Scientist: The target is a bacterial DNA-binding transcriptional regulator of the MarR family: MLLLGGFRALADRATAELIARGYEEVRPVHDFALQAILSGADNASELGRRMSVTKQAAAKTITALEERGYVAREPDPADKRRLRLFVTPHGLAMLREGTAIFDDLRREWEEQVGPARLSQVESTLRQLVDGSADYRHHGDGWTA

The starting design is a 67-residue minibinder: MSKKERKELAEALGYLLYFLFQSQRRKKKKELRKEGKSEEEIEKYFEENSEEFFELMKIYNKVKNSQ

Co-folded model of the target and the binder:
Amino acid sequence: MLLLGGFRALADRATAELIARGYEEVRPVHDFALQAILSGADNASELGRRMSVTKQAAAKTITALEERGYVAREPDPADKRRLRLFVTPHGLAMLREGTAIFDDLRREWEEQVGPARLSQVESTLRQLVDGSADYRHHGDGWTA
Amino acid sequence: MSKKERKELAEALGYLLYFLFQSQRRKKKKELRKEGKSEEEIEKYFEENSEEFFELMKIYNKVKNSQ
Repeated sequence: MLLLGGFRALADRATAELIARGYEEVRPVHDFALQAILSGADNASELGRRMSVTKQAAAKTITALEERGYVAREPDPADKRRLRLFVTPHGLAMLREGTAIFDDLRREWEEQVGPARLSQVESTLRQLVDGSADYRHHGDGWTA
Repeated sequence: MSKKERKELAEALGYLLYFLFQSQRRKKKKELRKEGKSEEEIEKYFEENSEEFFELMKIYNKVKNSQ
């Protein structure tokens, strides 16, 4: 299927480039987890809640991120007896490089198909995804 | 479809959703800059409005688990 083939090529290219820049392989679930931790999900229970996975699945993802040096633990400023998750400087650098890699790949596609057509493809894909994701329409007056 | 093929499909979907997430953020950043927002204000906006990102993650997990 052409659409899946395009995004598999994107995945392979992004992974290869990230590794070439000195980072461990990162899958979409790891990136989503890092973004959630940056936004305040500082423990496995909260991370699981935000990602709609079990606490055990979230803990597994946290362990993988810790092994890669992207996440660590520190005393909670609000309760020093408690440890909280934070994204390390290495994790932040990886996120910036990942964003840059996706921007470069988008620019490549833009050169191939033109900015108007690429923007139209992005909009169409977004509409199809939004039709599947009822949550996005809550703020626009649509009830789930 | 084999178990391996279903896993590969879920990963491809994950990258599609992540690509759309980045596209949405880029558009919103341009919009906020046009409104005169500082980079600090823009970053704060995304911290406070991260739930759209988690909507995409919930879709990913829903599709992945339906396989």

What is the site like?

Colleague: It is mostly helical. The target offers hydrophobic side chains such as Leu4, Phe7, Phe32 and Phe102 among charged ones such as Arg8, Asp31, Glu122 and Arg126. Every structure and outcome here is a computed view of the interface, with no laboratory measurement behind it.

Scientist: What does Q22K, in the binder's first helix, do to predicted binding?

Colleague: Gln22 has no assignable contacts, because the starting design has no reliable placement. Predicted binding becomes stronger, making this variant the current lead. Lys22 forms a salt bridge with target Asp31, hydrogen-bonds to Thr99 and lies against Phe102. Its positive charge probably supplies an anchor that glutamine cannot.

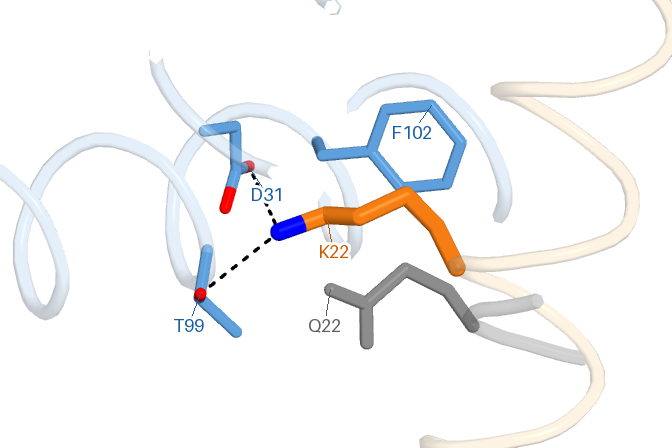
Q22K beside target Asp31, Thr99 and Phe102, with the old side chain gray, the new one orange and target residues blue. Dashes in these pictures mark polar contacts in a single prediction; the text follows the consensus of the predictions, so the two can differ.

Scientist: Would Y15F/M57F be worth keeping?

Colleague: Binder Tyr15, in helix 1, rests on target Phe7, Arg8, Ala11 and Pro28, and binder Met57, in helix 3, on target Phe32. No, predicted binding declines. The variant has no dependable pose, so contacts cannot tell us whether the missing hydroxyl or the new ring is responsible.

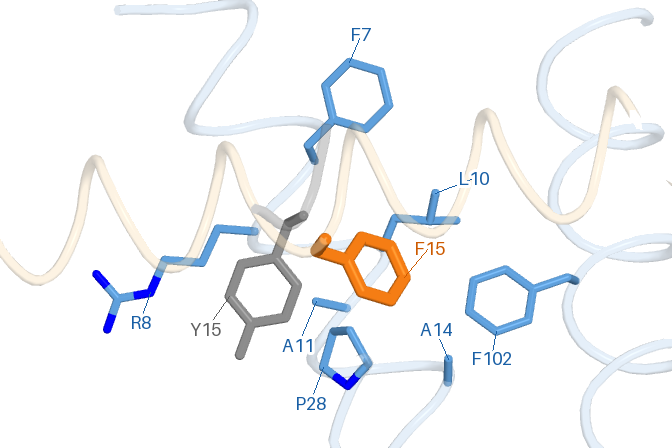
Y15F near target Phe7, Arg8, Ala11 and Pro28.

Scientist: How should E47D/N65Y rank against the current lead?

Colleague: Binder Glu47, in helix 2, grazes target Leu38 and Ser39, while Asn65, in helix 3, brushes target Ser52. The prediction puts it far below. No clear placement survives, a loss that such light contacts don't explain.

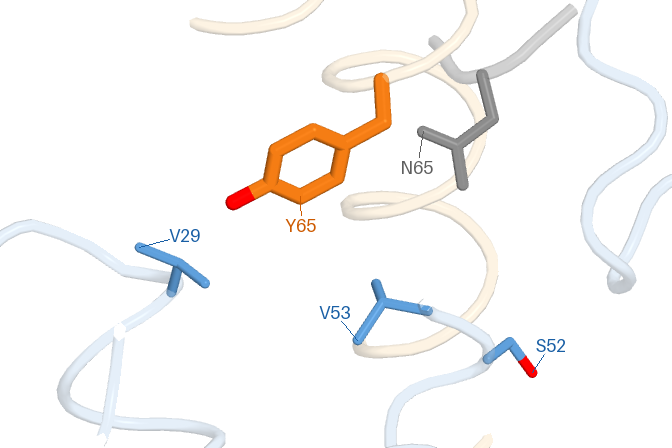
N65Y near target Val29, Ser52 and Val53.

Scientist: Would A12D/E47N be expected to outcompete the current lead?

Colleague: Binder Ala12, in helix 1, touches target Leu4, and Glu47 still skims target Leu38 and Ser39. Yes, it is predicted to, and both mutations carry forward. Asp12 keeps the Leu4 contact and adds a salt bridge to target Arg8, while Asn47 settles against Ser39. The new charge pair may help, though neither mutation is tested alone, and binder Arg26 loses its bridge to target Glu110.

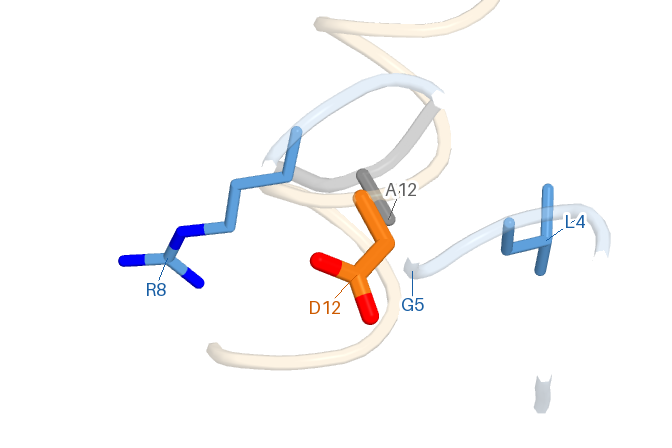
A12D beside target Leu4, Gly5 and Arg8.

Scientist: True or false: Y15M/S50N is predicted to bind less tightly than the current lead.

Colleague: Binder Tyr15 covers target Phe7, Arg8, Ala11 and Pro28, and Ser50, in helix 3, just reaches target Ser39 and Arg50. True, it is predicted to bind far less tightly. Asn50 hydrogen-bonds to Ser39, but Met15 retains only Pro28, and binder Ser23 loses a hydrogen bond to target Arg106. Those losses may contribute, though either mutation could be at fault.

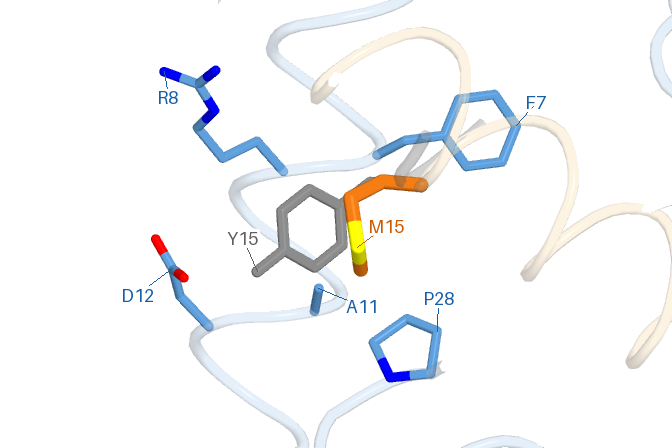
Y15M with target Phe7, Arg8, Ala11 and Pro28.

Scientist: What consequence does F54R have?

Colleague: Binder Phe54, in helix 3, lies against target Gln35, Ala36 and Ser39. Modelled binding becomes much weaker, with no settled pose. Arginine probably sacrifices aromatic packing while bringing positive charge near target Arg49 and Arg50.

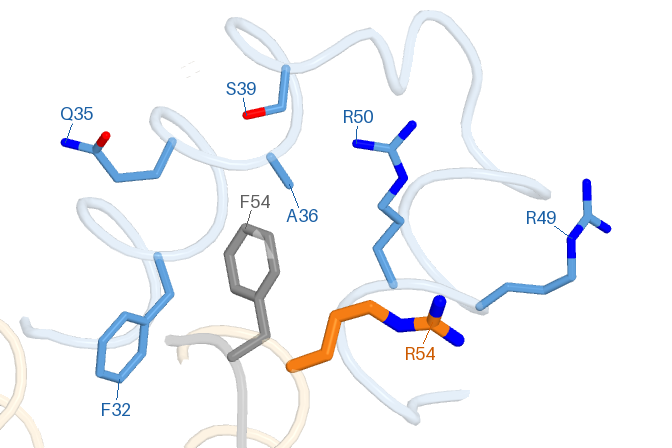
F54R among target Gln35, Ala36, Ser39, Arg49 and Arg50.

Scientist: Is F21V/R25Q, in helix 1, worth adopting?

Colleague: Binder Phe21 contacts target Phe32 and Gln35, and binder Arg25 hydrogen-bonds to that same glutamine. Not especially: predicted binding barely changes, so the current lead stays. Val21 has no lasting contact and Gln25 only grazes Gln35. Salt bridges from binder Arg26 to target Glu110 and binder Glu43 to target Arg96 appear, perhaps compensating.

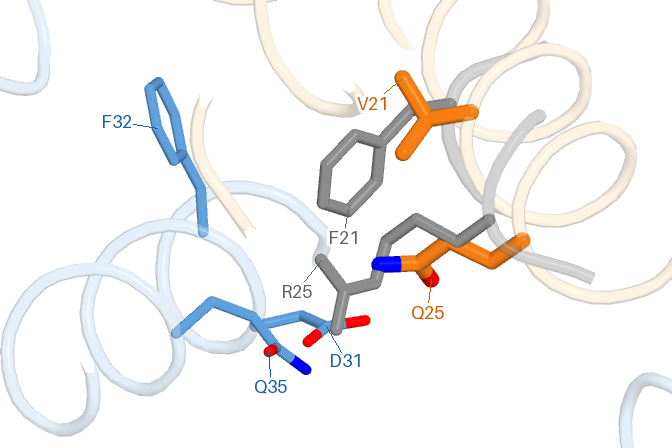
F21V/R25Q beside target Asp31, Phe32 and Gln35.

Scientist: Where does F19Y rank?

Colleague: Binder Phe19, in helix 1, nestles among target Phe7, Leu10, Phe102, Trp109 and Glu122. The variant ranks above the current lead in predicted binding and replaces it. Tyr19 keeps that packing and adds a hydrogen bond to Glu122, although binder Ser23 loses its bond to target Arg106. Tyrosine likely suits a hydrophobic pocket with an acid at its rim.

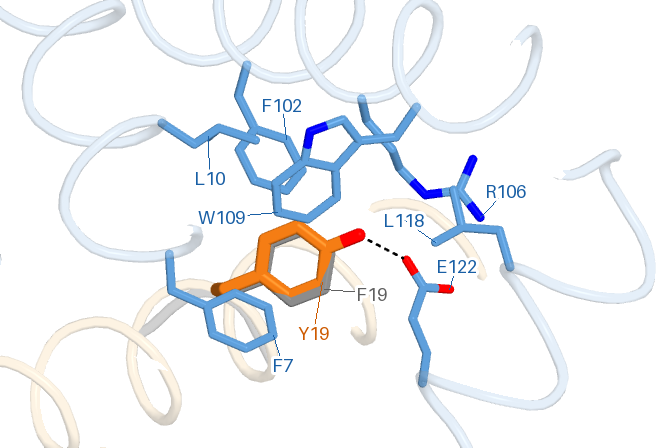
F19Y among target Phe7, Leu10, Phe102, Trp109 and Glu122.

Scientist: Would D12P/L56P be predicted to beat the current lead for the target?

Colleague: Binder Asp12 touches target Leu4 and pairs with Arg8, while Leu56, in helix 3, leans on target Arg126. No, it is expected to lose by a wide margin, and it has no reliable placement. Proline lacks the backbone hydrogen that helices use for bonding, so either helix may be distorted, and the charge at position 12 is gone too.

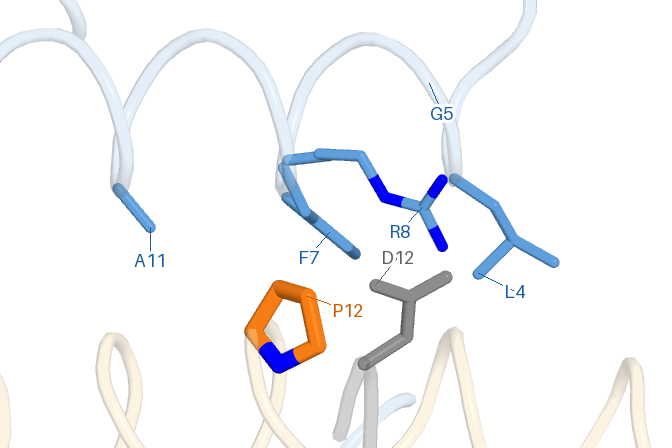
D12P near target Leu4, Phe7 and Arg8.

Scientist: True or false: Y15G/S50P weakens predicted binding.

Colleague: Binder Tyr15 still spans target Phe7, Arg8, Ala11 and Pro28, and binder Ser50 lightly meets target Ser39 and Arg50. False: predicted binding is tighter, and this becomes the current lead. Gly15 only brushes Phe7 and Arg8, Pro50 sits against Ser39, and binder Glu11 now reaches target Arg8. Proline may be tolerated because it is near the start of helix 3. The ring at 15 appears dispensable here, but the contacts don't clearly explain the gain, and neither mutation can take sole credit.

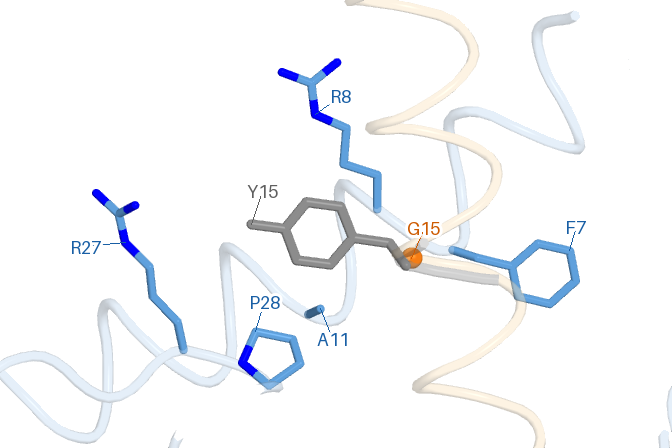
Y15G with target Phe7, Arg8, Ala11 and Pro28.

Scientist: How does D12N/P50Y affect modelled binding?

Colleague: Binder Asp12 meets target Leu4 and bridges to Arg8, and binder Pro50 rests on target Ser39. Computed binding becomes weaker. Asn12 keeps Leu4 but offers Arg8 only a hydrogen bond, Tyr50 lies against target Arg50, and binder Lys22 loses its bond to target Thr99. Giving up the charge pair plausibly matters, though the tyrosine may share the blame.

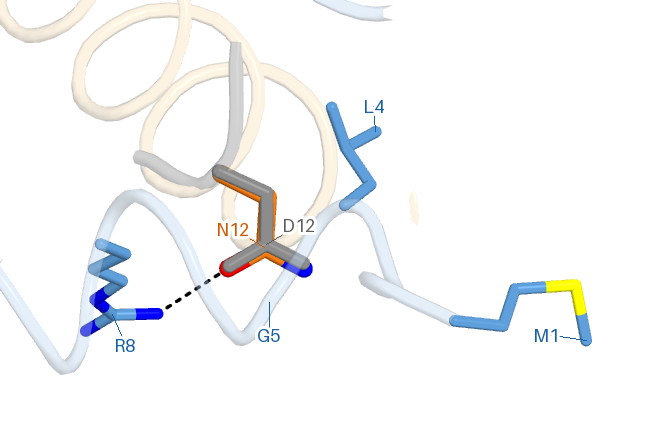
D12N beside target Leu4 and Arg8.

Scientist: Would Q24R/K27Y, in helix 1, be worth keeping?

Colleague: Binder Gln24 hydrogen-bonds to target Arg126, while binder Lys27 has no consistent partner. No, predicted binding falls sharply. Arg24 bridges to target Asp130 and Tyr27 lies on Arg126, but binder Tyr18 loses target Asp31 and binder Leu17 loses target Val129. The new contacts may pull the helix away from more valuable ones.

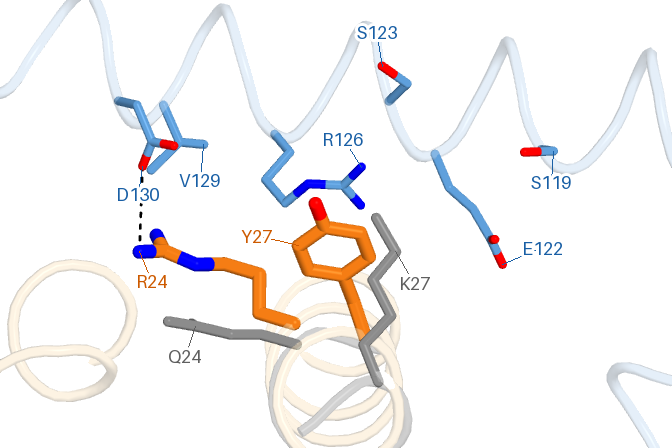
Q24R/K27Y near target Glu122, Arg126, Val129 and Asp130.

Scientist: How does M57A rank against the current lead?

Colleague: Binder Met57 touches target Phe32 and Met51. The two designs are level in the prediction, so the current lead stands. Ala57 keeps Phe32, while binder Phe54 picks up target Phe32 and binder Lys58 picks up target Met51. Neighbours seem to make up for the shorter side chain.

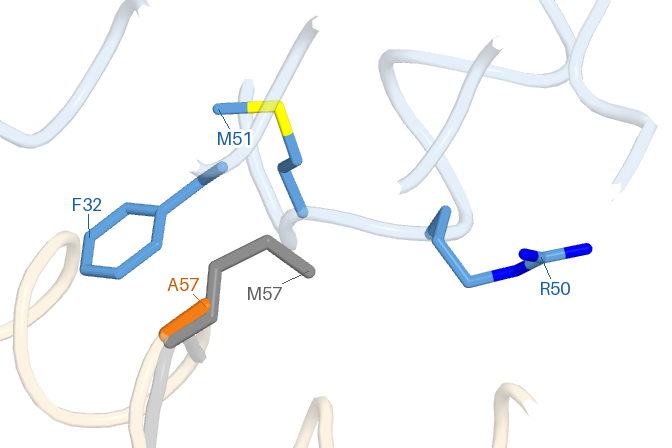
M57A beside target Phe32, Arg50 and Met51.

Scientist: Would L13D be expected to outcompete the current lead?

Colleague: Binder Leu13, in helix 1, lies against target Trp142. No, it is predicted to lose heavily. In the new pose Asp13 pairs with target Arg27, while binder Glu8 and Glu11 lose target Arg8 and binder Asp12 loses target Leu4. A charge at this hydrophobic position probably dislodges that end of the helix.

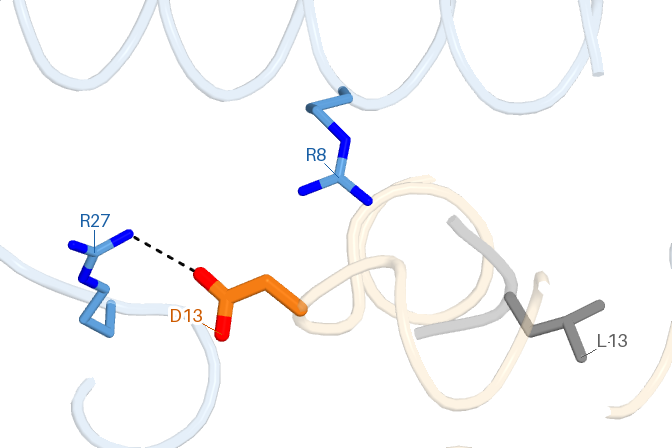
L13D with target Arg8 and Arg27, the old binder laid onto the new pose.

Scientist: True or false: I59W is predicted to bind less tightly than the current lead.

Colleague: Binder Ile59, in helix 3, skims target Val129 and Ala133. True, its computed binding is weaker. Trp59 presses on Val129, but binder Lys58 loses target Ser52. The bulky ring may nudge the helix out of position.

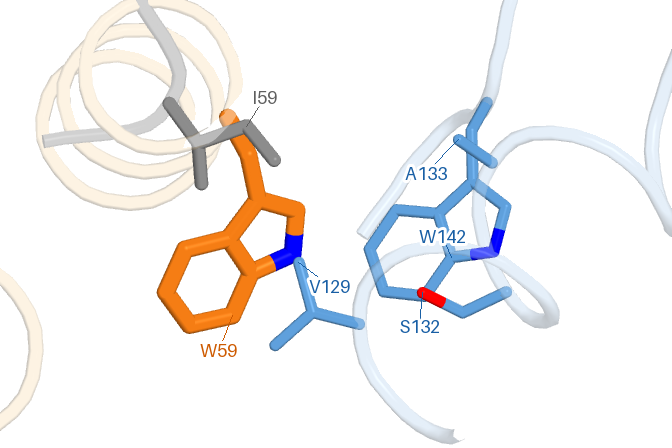
I59W near target Val129, Ala133 and Trp142.

Scientist: What does F46L do to modelled binding?

Colleague: Binder Phe46, in helix 2, hardly reaches target Ser39. Predicted binding is essentially unchanged, and the mutation isn't kept. Leu46 makes the same faint contact, while binder Asn47 gains a backbone hydrogen bond with Ser39. Position 46 looks peripheral.

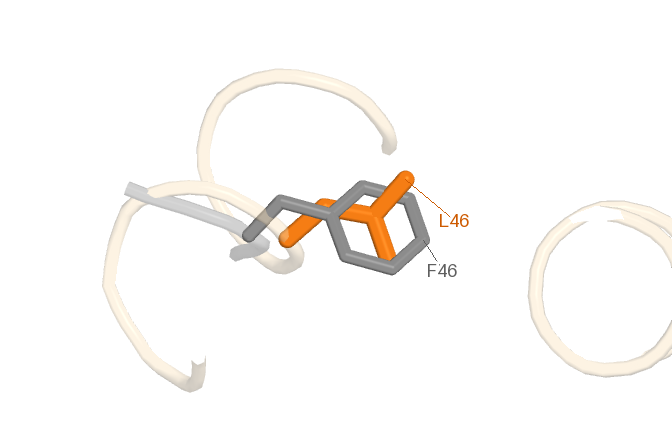
F46L, with no target residue close enough to be drawn.

Scientist: Is F53L/M57A, in helix 3, worth adopting?

Colleague: Binder Phe53 has no stable contact, and binder Met57 rests on target Phe32 and Met51. Yes, predicted binding improves, and both mutations stay. Leu53 fits against target Phe32, Gln35 and Ala36, Ala57 keeps both of methionine's partners, and binder Glu52 gains a salt bridge to target Arg126. Since M57A alone is neutral, leucine probably drives the gain, perhaps using room that alanine frees.

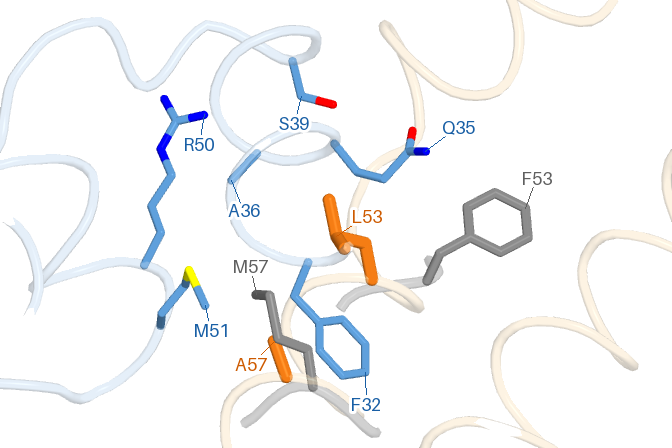
F53L/M57A among target Phe32, Gln35, Ala36 and Met51.

Scientist: Which design comes out best overall?

Colleague: That last variant, carrying A12D/Y15G/F19Y/Q22K/E47N/S50P/F53L/M57A: MSKKERKELAEDLGGLLYYLFKSQRRKKKKELRKEGKSEEEIEKYFNENPEELFELAKIYNKVKNSQ

It is predicted to bind far better than the starting design, with a well-defined interface.

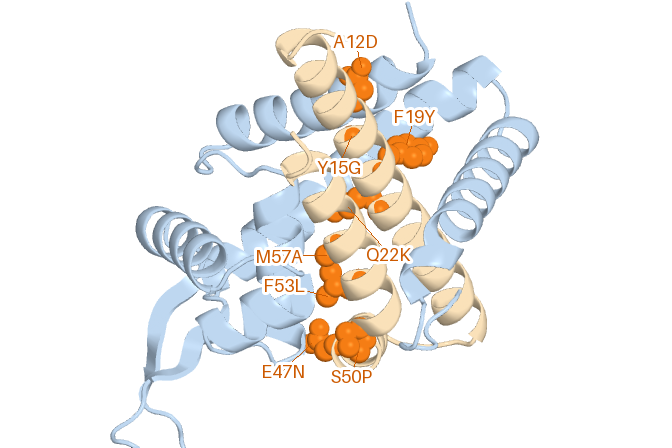
The whole final complex, with the target pale blue, the binder pale orange and side chains that differ from the start as orange spheres.

Scientist: So what does this target want from a binder?

Colleague: The predictions favor hydrophobic packing bordered by matched charges. On binder helix 1, that means lysine at 22 for target Asp31, tyrosine at 19 for the pocket beside target Glu122, and probably an acid at 12 for target Arg8. Binder Leu13 is best left hydrophobic, and binder Tyr18 kept within bonding reach of target Asp31. On helix 3, they favor leucine at 53 and phenylalanine at 54 against the target surface around Phe32 and Ala36, with alanine sufficient at 57. Glycine at 15 and proline at 50 are supported only as a pair.

They disfavor aspartate at 13, arginine at 54, tryptophan at 59 and, probably, prolines deep within helices. A new salt bridge is not enough by itself: predicted binding can fall sharply when established contacts disappear alongside it.